# A nanobody against a helical surface of carbonic anhydrase

A helical protein surface that mixes charged and nonpolar side chains sets a binder a difficult chemical problem. Covering the nonpolar groups is favorable, but it also strips water from their charged neighbors, which then need new partners. The target here, a carbonic anhydrase from Planctomycetota, presents such a surface, and the binder is a nanobody (VHH). All structures and binding effects that follow are predictions, since none of these binders has been made or assayed.

Target sequence, possibly a single domain of the enzyme: MTFCTAINCLDGRTQEPVVAYLKNHFKVKYVDMITEAGPVQYLADDPSGQIANSILERTELTIVRHNVVNVAIVAHYNCLGNPVCEKTQKRQLTHARDFLKKKFPKQNIQNFWVDSDWQLNIIE

Starting nanobody: QVQLVESGGGVVQAGGSLRLSCAASGSGFVIYRMAWYRQAPGNVRRLVAAIQLISGVTNYEDSVRGRFTISRDNAENTVSLQMNSLKPEDTAIYYCNVRSVNRASGSLGESWGQGTQVTVSS

A model of the two together, with the target as the first chain:
């Protein structure tokens, strides 16, 4: 358990908070970061599309190379790449988690929300 | 090293079908992607279809989408390429490709088959 994987927005405001929280939460030394502009929208609303496929391929590589067991899906306040309300982003998180659980049934998939104070919150 | 055994090539008339198979074996590796590439005379080797072995994500060259189907058998580390509605333009040497991770070192690896000829006659 030296690595976890985070599927997170490319927004730089999220990067340090996500890394710091997940290292402590999963008790790992490193976070493999997979970025996209608002990635949760693709996993939820376009799961067979090219961007979702790229996220899955990179997630799979971290699992096989670093023996990752914990995969985080992160959405955040004021996401310019996915400019929908918090309620919609949290619905997208639920769909994305269900989708990833089907693709990676041996992995623990957890959702996180980065709030307006740039703090991570566990979702469900 | 991963060892690859390819089969299923041959000569077929336009409109026909062929099924290629590639079985991967070896110890000390985790195979995570299997693919088929092809090389026509005078051309570079190009991706035809790929499949991720955990997620099942597939990728196809545009010219074969809807005609070719890549599929996997997890129990045997085997990938197949079903090629339907074959055209003379599909004539090429088809190569199995495997991407892997060394279990001990974490090093990434890539292995190629010897290639199998597919010839589509008019």
């Amino acid at each position: 358990m030296t690595f976890c994987t985070a599927i997170n927005c490319l927004d730089g405001r999220t990067q340090e908070p996500v890394v710091a929280y997940l290292k402590n939460h999963f008790k790992v030394k490193y976070v493999d970061m997979i970025t996209e502009a608002g990635p949760v929208q693709y996993l939820a609303d376009d799961p067979s599309g090219q961007i979702a496929n790229s996220i899955l391929e990179r997630t799979e590589l971290t699992i096989v190379r670093h023996n990752v067991v914990n995969v985080a899906i992160v959405a955040h306040y004021n996401c310019l790449g996915n400019p929908v309300c918090e309620k919609t982003q949290k619905r997208q998180l639920t769909h994305a988690r269900d989708f990833l659980k089907k693709k990676f049934p041996k992995q623990n998939i957890q959702n996180f929300w980065v709030d307006s104070d740039w703090q991570l919150n566990i979702i469900e | 090293q991963v060892q690859l055994v390819e089969s299923g090539g041959g000569v077929v008339q336009a409109g026909g079908s062929l099924r290629l198979s590639c079985a991967a074996s070896g110890s000390g590796f985790v195979i995570y992607r299997m693919a088929w590439y092809r090389q026509a005379p005078g051309n570079v080797r190009r991706l035809v279809a790929a499949i991720q072995l955990i997620s099942g994500v597939t990728n196809y060259e545009d010219s074969v989408r809807g005609r070719f189907t890549i599929s996997r058998d997890n129990a045997e580390n085997t990938v197949s390429l079903q090629m339907n509605s074959l055209k003379p333009e599909d004539t090429a040497i088809y190569y199995c490709n495997v991407r892997s991770v060394n279990r001990a070192s974490g090093s990434l690896g890539e292995s190629w088959g010897q290639g199998t000829q597919v010839t589509v006659s008019s």

Residues are numbered sequentially along each chain, not by an antibody scheme. In the starting model, the binder's CDR1 lies against target Leu61 and Val64, and CDR3 against target Val64 and Arg65. CDR2 covers the target helix from Asn53 to Glu60 and reaches target Lys103 and Phe104. Each round mutates the best design so far and is judged against it.

## CDR1, CDR2 and the helical face

Round 1 makes Tyr32→Ile in CDR1, where the tyrosine rests on target Leu61 and Val64. The mutation is predicted to destabilize the complex severely, and Tyr32 stays. The binder can no longer be placed reliably on the target. Isoleucine is nonpolar, but it probably lacks the reach and flat face with which a ring covers these aliphatic side chains.

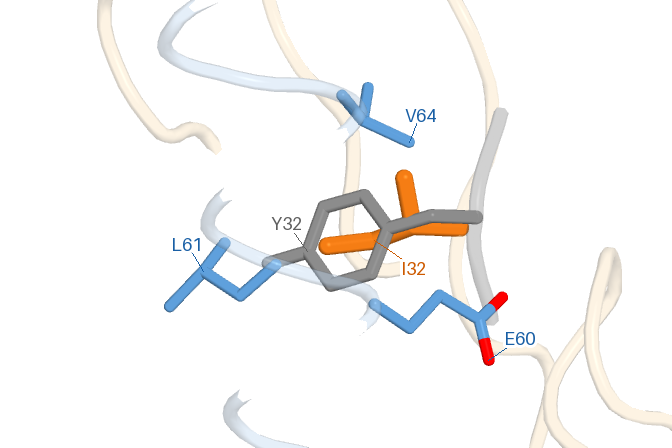
Tyr32→Ile beside target Glu60, Leu61 and Val64, with the old side chain in gray, the new one in orange and target residues in blue. These views use one predicted model apiece and draw its polar contacts as dashes; the text follows the consensus of the predictions, so the two can differ.

Round 2 combines Gln52→Thr and Ser55→Ala in CDR2 with Gly106→Arg in CDR3. Gln52 lies against target Glu57. Ser55 touches target Phe104 and hydrogen-bonds to Glu60, with backbone bonds to Glu60 and Lys103, while the Gly106 backbone bonds to target Arg65. Predicted affinity is higher, and all three mutations are carried forward. Thr52 now hydrogen-bonds to Glu60. Ala55 keeps the Phe104 contact and the backbone bond to Glu60 but gives up serine's other bonds, and Arg106 bonds as glycine did. The threonine hydroxyl is a plausible source of the gain, although this round cannot apportion credit.

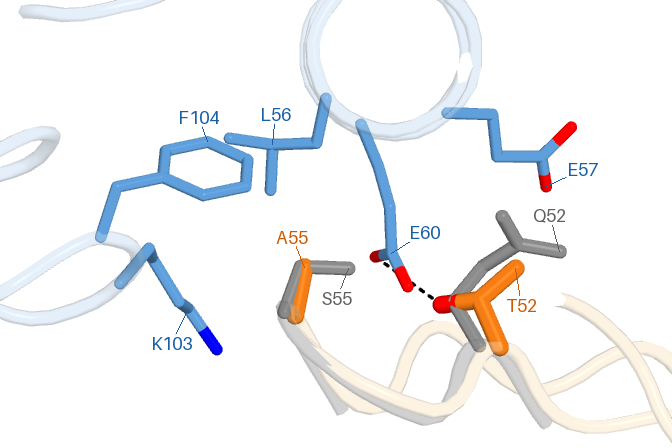
Ser55→Ala and Gln52→Thr, with target Leu56, Glu57, Glu60, Lys103 and Phe104.

In round 3, CDR2 receives Leu53→Ile, Ala55→Asn and Gly56→Arg. Leu53 and Ala55 bond to target Glu60 through the backbone, Ala55 also touches Phe104, and Gly56 only grazes Glu60. The variant is far inferior by the score and is set aside. It yields no dependable model of the complex. Added branching and bulk, or the loss of a flexible glycine, may distort the turn around Glu60, but no single mutation can be blamed.

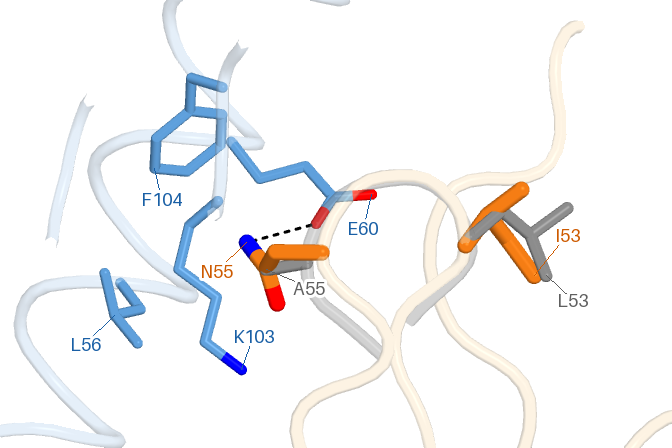
Ala55→Asn and Leu53→Ile, with target Leu56, Glu60, Lys103 and Phe104.

Round 4 tries Tyr32→Trp, again replacing the ring that lies on target Leu61 and Val64. This is expected to enhance affinity, and the variant becomes the best design so far. Trp32 keeps both contacts and extends to target Glu57, against which binder Thr52 now also settles. Together with the isoleucine result, this suggests that the position rewards a broad aromatic surface able to span successive helical turns.

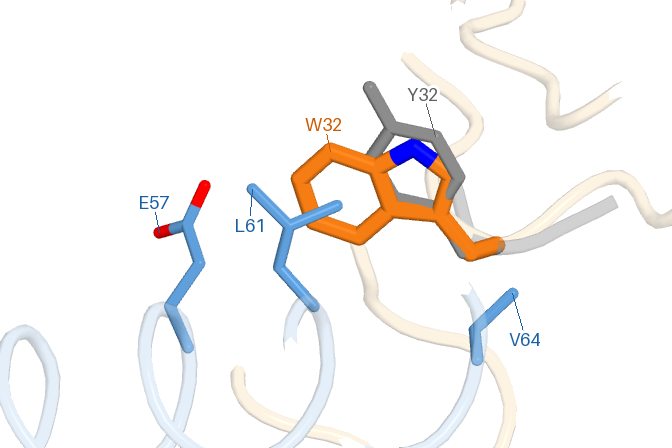
Tyr32→Trp, with target Glu57, Leu61 and Val64.

Round 5 brings together Arg33→Glu, Thr52→Ile and Val101→Ser, one in each CDR. Arg33 forms a salt bridge with target Glu57, Thr52 touches Glu57 and bonds to Glu60, and Val101 lies on target Val64 and Arg65. Predicted affinity is much lower, so none is retained. No reliable binding arrangement emerges. Each mutation is a possible cause: the first sets like charges together, the second removes a hydroxyl, and the third gives up nonpolar surface.

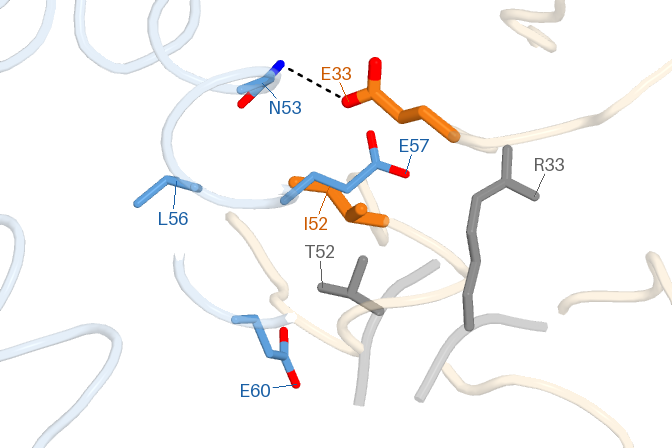
Thr52→Ile and Arg33→Glu, with target Asn53, Leu56, Glu57 and Glu60.

## CDR3 and the margins of the site

Round 6 is the reversion Arg106→Gly, at a residue whose backbone bonds to target Arg65. Predicted affinity is essentially unchanged, and Arg106 remains. Glycine makes the same bond, which needs no side chain. The gain in round 2 therefore probably came from one or both CDR2 mutations.

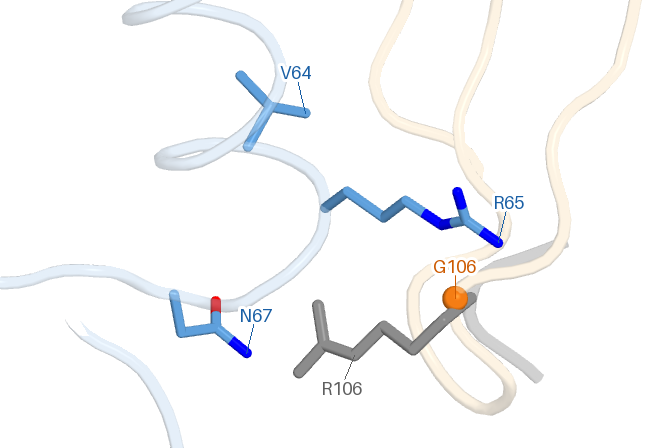
Arg106→Gly, with target Val64, Arg65 and Asn67.

Round 7 introduces Leu108→Tyr, where the CDR3 leucine leans on target Arg65. The change is predicted to destabilize the complex and is not kept. Tyr108 makes only glancing contact with target Leu61 and Arg65. Leucine may fit the aliphatic stem of the arginine better than a rigid ring can.

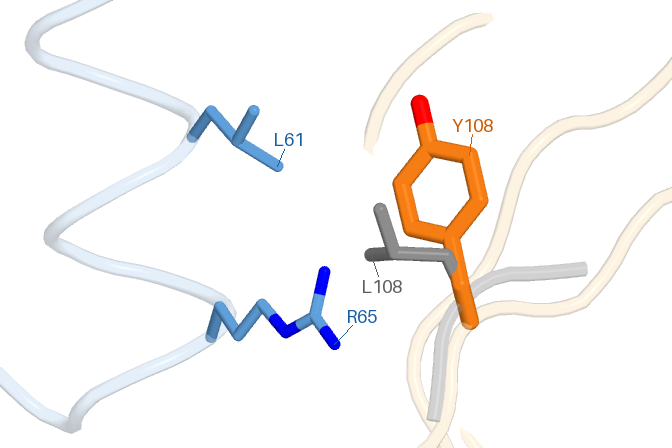
Leu108→Tyr, with target Leu61 and Arg65.

Round 8 moves to the opposite margin with Ile54→Trp. This CDR2 isoleucine touches target Glu60 and Phe104, and its backbone bonds to Glu60. The variant is inferior by the score, and Ile54 stays. Tryptophan preserves the Glu60 interactions but contacts target Val64 in place of Phe104. The indole seems a poorer fit beside Phe104, and its new contact apparently does not compensate.

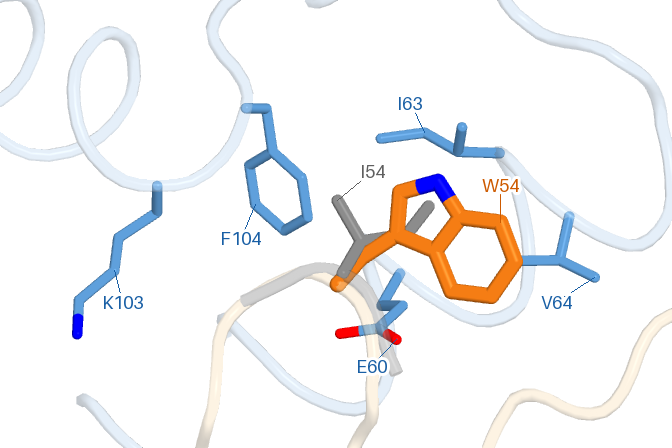
Ile54→Trp, with target Glu60, Ile63, Val64, Lys103 and Phe104.

## The target's glutamates and their surroundings

Round 9 tests Thr52→His, replacing the residue that rests on target Glu57 and hydrogen-bonds to Glu60. It is expected to reduce affinity sharply and is discarded. His52 touches both glutamates but makes no hydrogen bond to Glu60. Binder Asn59 gains a bond to Glu57, while binder Val30, Trp32 and Ala55 lose their contacts with target Val64, Glu57 and Lys103, respectively. Such scattered changes suggest that the ring shifts the way the binder sits.

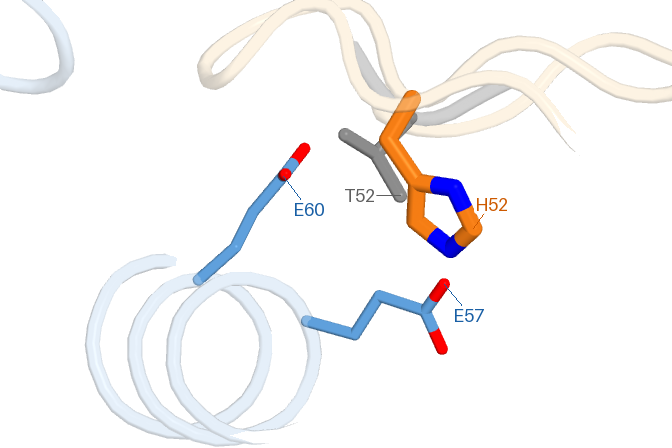
Thr52→His, with target Glu57 and Glu60.

In round 10, Thr52→Arg puts a positive charge in place of the hydroxyl next to those same two glutamates. A strong destabilization of the complex is predicted, and threonine is retained. The model settles on no trustworthy placement. Although the charges are complementary, arginine is probably too long for the space available.

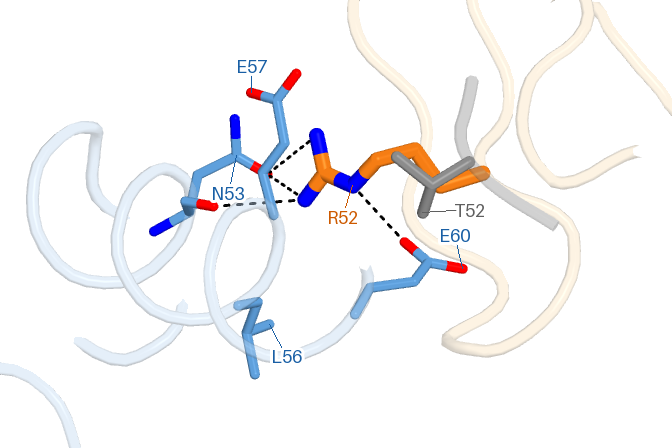
Thr52→Arg, with target Asn53, Leu56, Glu57 and Glu60.

Round 11 makes Leu108→Phe, at the leucine that lies on target Arg65. Predicted affinity is lower, and Leu108 stays. Phe108 rests on target Leu61 instead, and binder Trp32 loses touch with Glu57. Both aromatic replacements weaken the contact with Arg65, which implicates the shape of the ring more than tyrosine's hydroxyl.

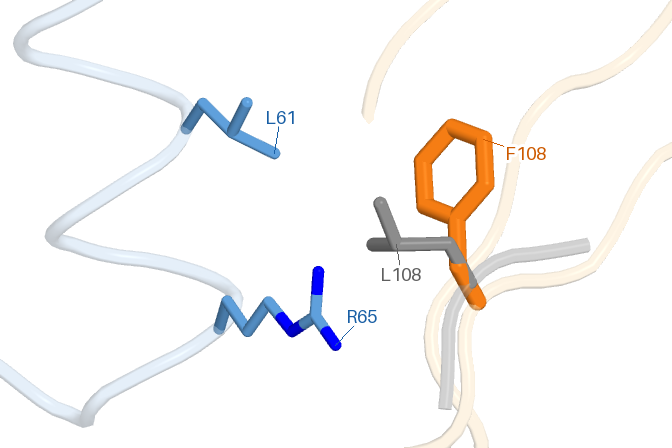
Leu108→Phe, with target Leu61 and Arg65.

Round 12 applies Ile54→His to the side chain lying against target Glu60 and Phe104. The mutation is expected to reduce affinity and is dropped. His54 keeps the existing Glu60 interactions and adds a hydrogen bond to it, and the backbone of binder Thr58 bonds to target Asn53. As with tryptophan, however, the Phe104 contact disappears. That nonpolar contact seems to be worth more than the added polar ones.

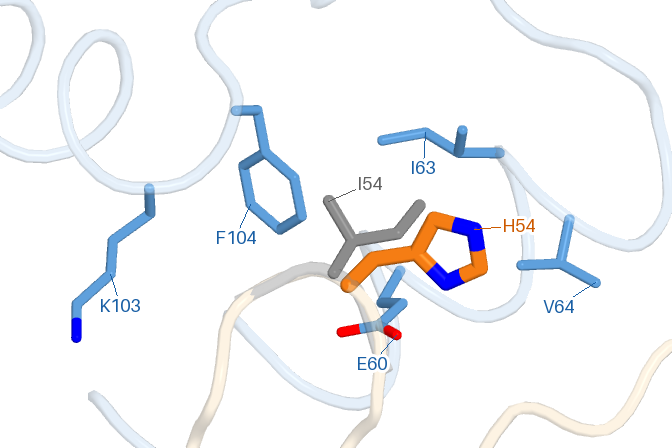
Ile54→His, with target Glu60, Ile63, Val64, Lys103 and Phe104.

Round 13 combines Thr52→Asn, Leu53→Tyr and Thr58→Val in CDR2. Thr52 engages both target glutamates, the Leu53 backbone bonds to Glu60, and Thr58 brushes target Asn53. By the score the result is greatly inferior, and it is not pursued. Asn52 hardly meets either glutamate, Tyr53 keeps the backbone bond, and Val58 has no consistent partner. Binder Asn59 bonds to Glu57, but Trp32 parts from Glu57 and Ala55 from target Lys103. The lost bond from position 52 to Glu60 is one likely cause.

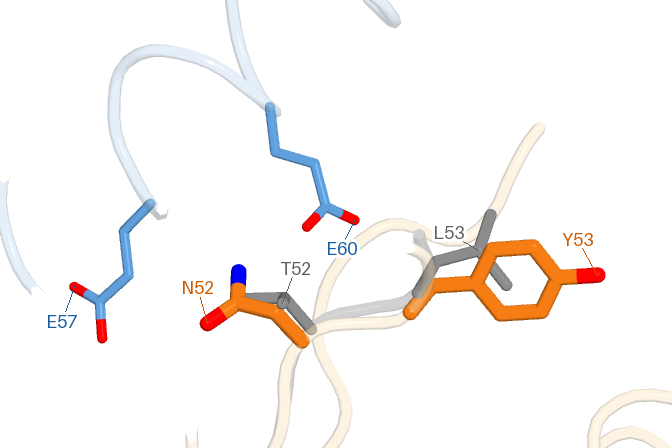
Thr52→Asn and Leu53→Tyr, with target Glu57 and Glu60.

Round 14 makes Thr52→Asn alone, again removing the hydroxyl that bonds to target Glu60. Predicted affinity falls steeply, so Thr52 stays. Asn52 lies against both glutamates without a hydrogen bond, and binder Trp32 again loses Glu57. This mutation could by itself explain a large loss like that of round 13. Modest size and polarity seem insufficient here without the geometry that threonine supplies.

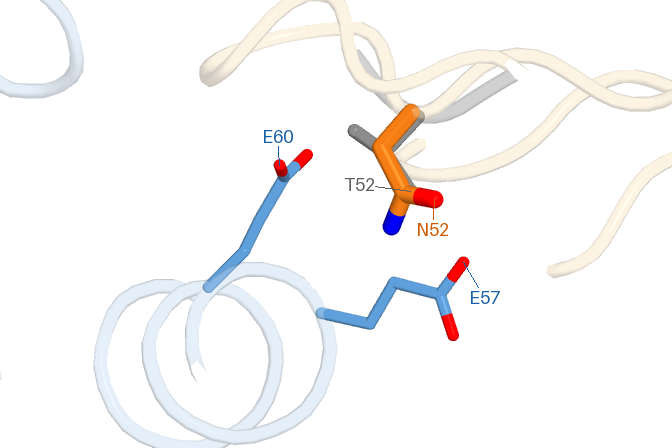
Thr52→Asn, with target Glu57 and Glu60.

## Packing along the helix

Round 15 introduces Val30→Phe in CDR1, where the valine touches target Val64. The variant is inferior by the score, and Val30 is kept. Despite its size, Phe30 only skims Val64, presumably because the ring cannot approach as closely as a compact side chain.

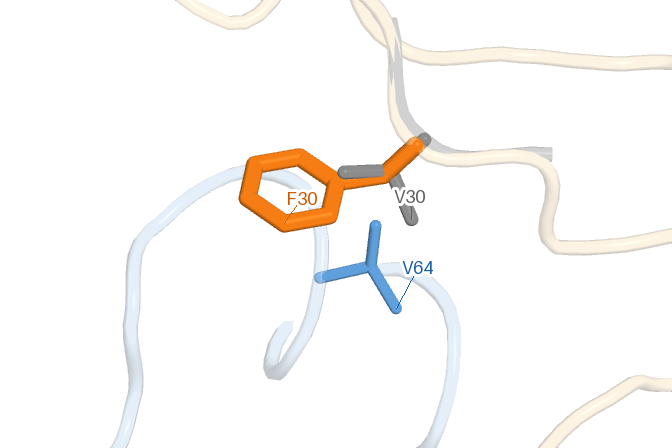
Val30→Phe, with target Val64.

Round 16 joins Thr52→Tyr, Ile54→Asn and Arg106→Leu. The original residues engage target Glu57 and Glu60, Glu60 and Phe104, and Arg65, respectively. The set is predicted to destabilize the complex greatly and is rejected. No credible bound structure is obtained. Earlier rounds cast suspicion on the ring at 52 and the polar group at 54, but the effects are not separated here.

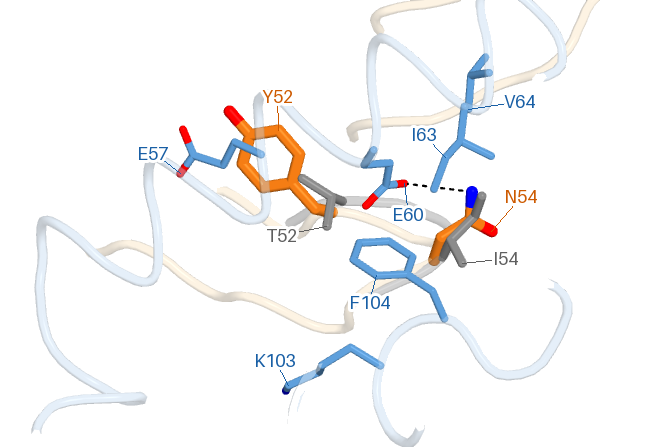
Ile54→Asn and Thr52→Tyr, with target Glu57, Glu60, Ile63, Val64, Lys103 and Phe104.

Round 17 makes Val57→Ala in CDR2, where the valine lies on target Asn53 and Leu56. The mutation is predicted to stabilize the complex and is adopted. Ala57 keeps both contacts. Binder Ala55 now reaches target Leu56, the backbone of binder Thr58 bonds to target Asn53, and the binder's framework Arg65 meets target Gln50, although binder Val30 leaves Val64. The smaller side chain probably lets CDR2 sit closer to the helix.

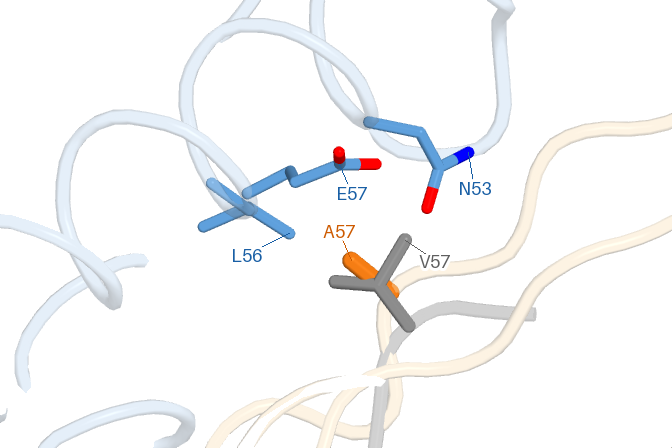
Val57→Ala, with target Asn53, Leu56 and Glu57.

## The resulting complex

The best design overall carries Tyr32→Trp, Gln52→Thr, Ser55→Ala, Val57→Ala and Gly106→Arg. Its predicted affinity is far higher than that of the starting nanobody, and its interface is modelled with confidence. In this model binder Arg106 hydrogen-bonds to target Asn67 and the backbone of Val64, though its earlier reversion made little difference.

Final sequence: QVQLVESGGGVVQAGGSLRLSCAASGSGFVIWRMAWYRQAPGNVRRLVAAITLIAGATNYEDSVRGRFTISRDNAENTVSLQMNSLKPEDTAIYYCNVRSVNRASRSLGESWGQGTQVTVSS

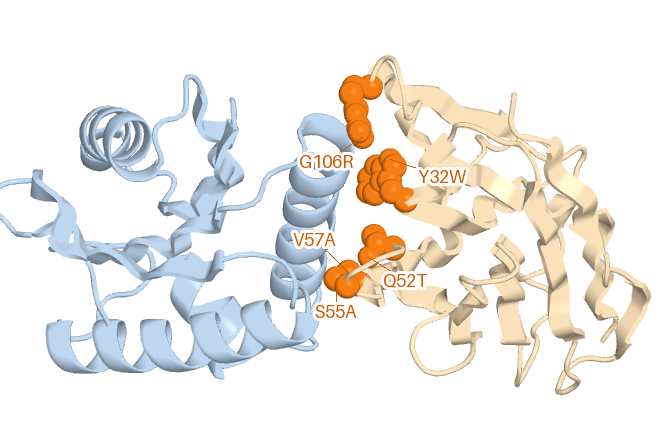
The whole final complex, with the target in pale blue, the binder in pale orange and the side chains that differ from the start as orange spheres.

## What the target asks of a binder

The predictions favor an interface centered on target Glu60, held by the backbone of binder residues 53 to 55 and by threonine at 52. They favor a broad aromatic side chain at binder position 32, tryptophan being the best tried, across target Glu57, Leu61 and Val64. Binder Arg33 supplies a salt bridge to Glu57, although its contribution is never isolated.

Around this center, aliphatic side chains are preferred: Ile54 against target Phe104, Leu108 against target Arg65, and a small Ala57 against target Asn53 and Leu56. Alanine fits at binder position 55, and position 106 accepts glycine or arginine about equally.

The predictions argue against histidine, arginine or asparagine at 52, isoleucine at 32, and the rings tried at 30, 54 and 108. Extra bulk, a complementary charge or an added hydrogen bond is not expected to help this binder when it displaces a contact that already fits.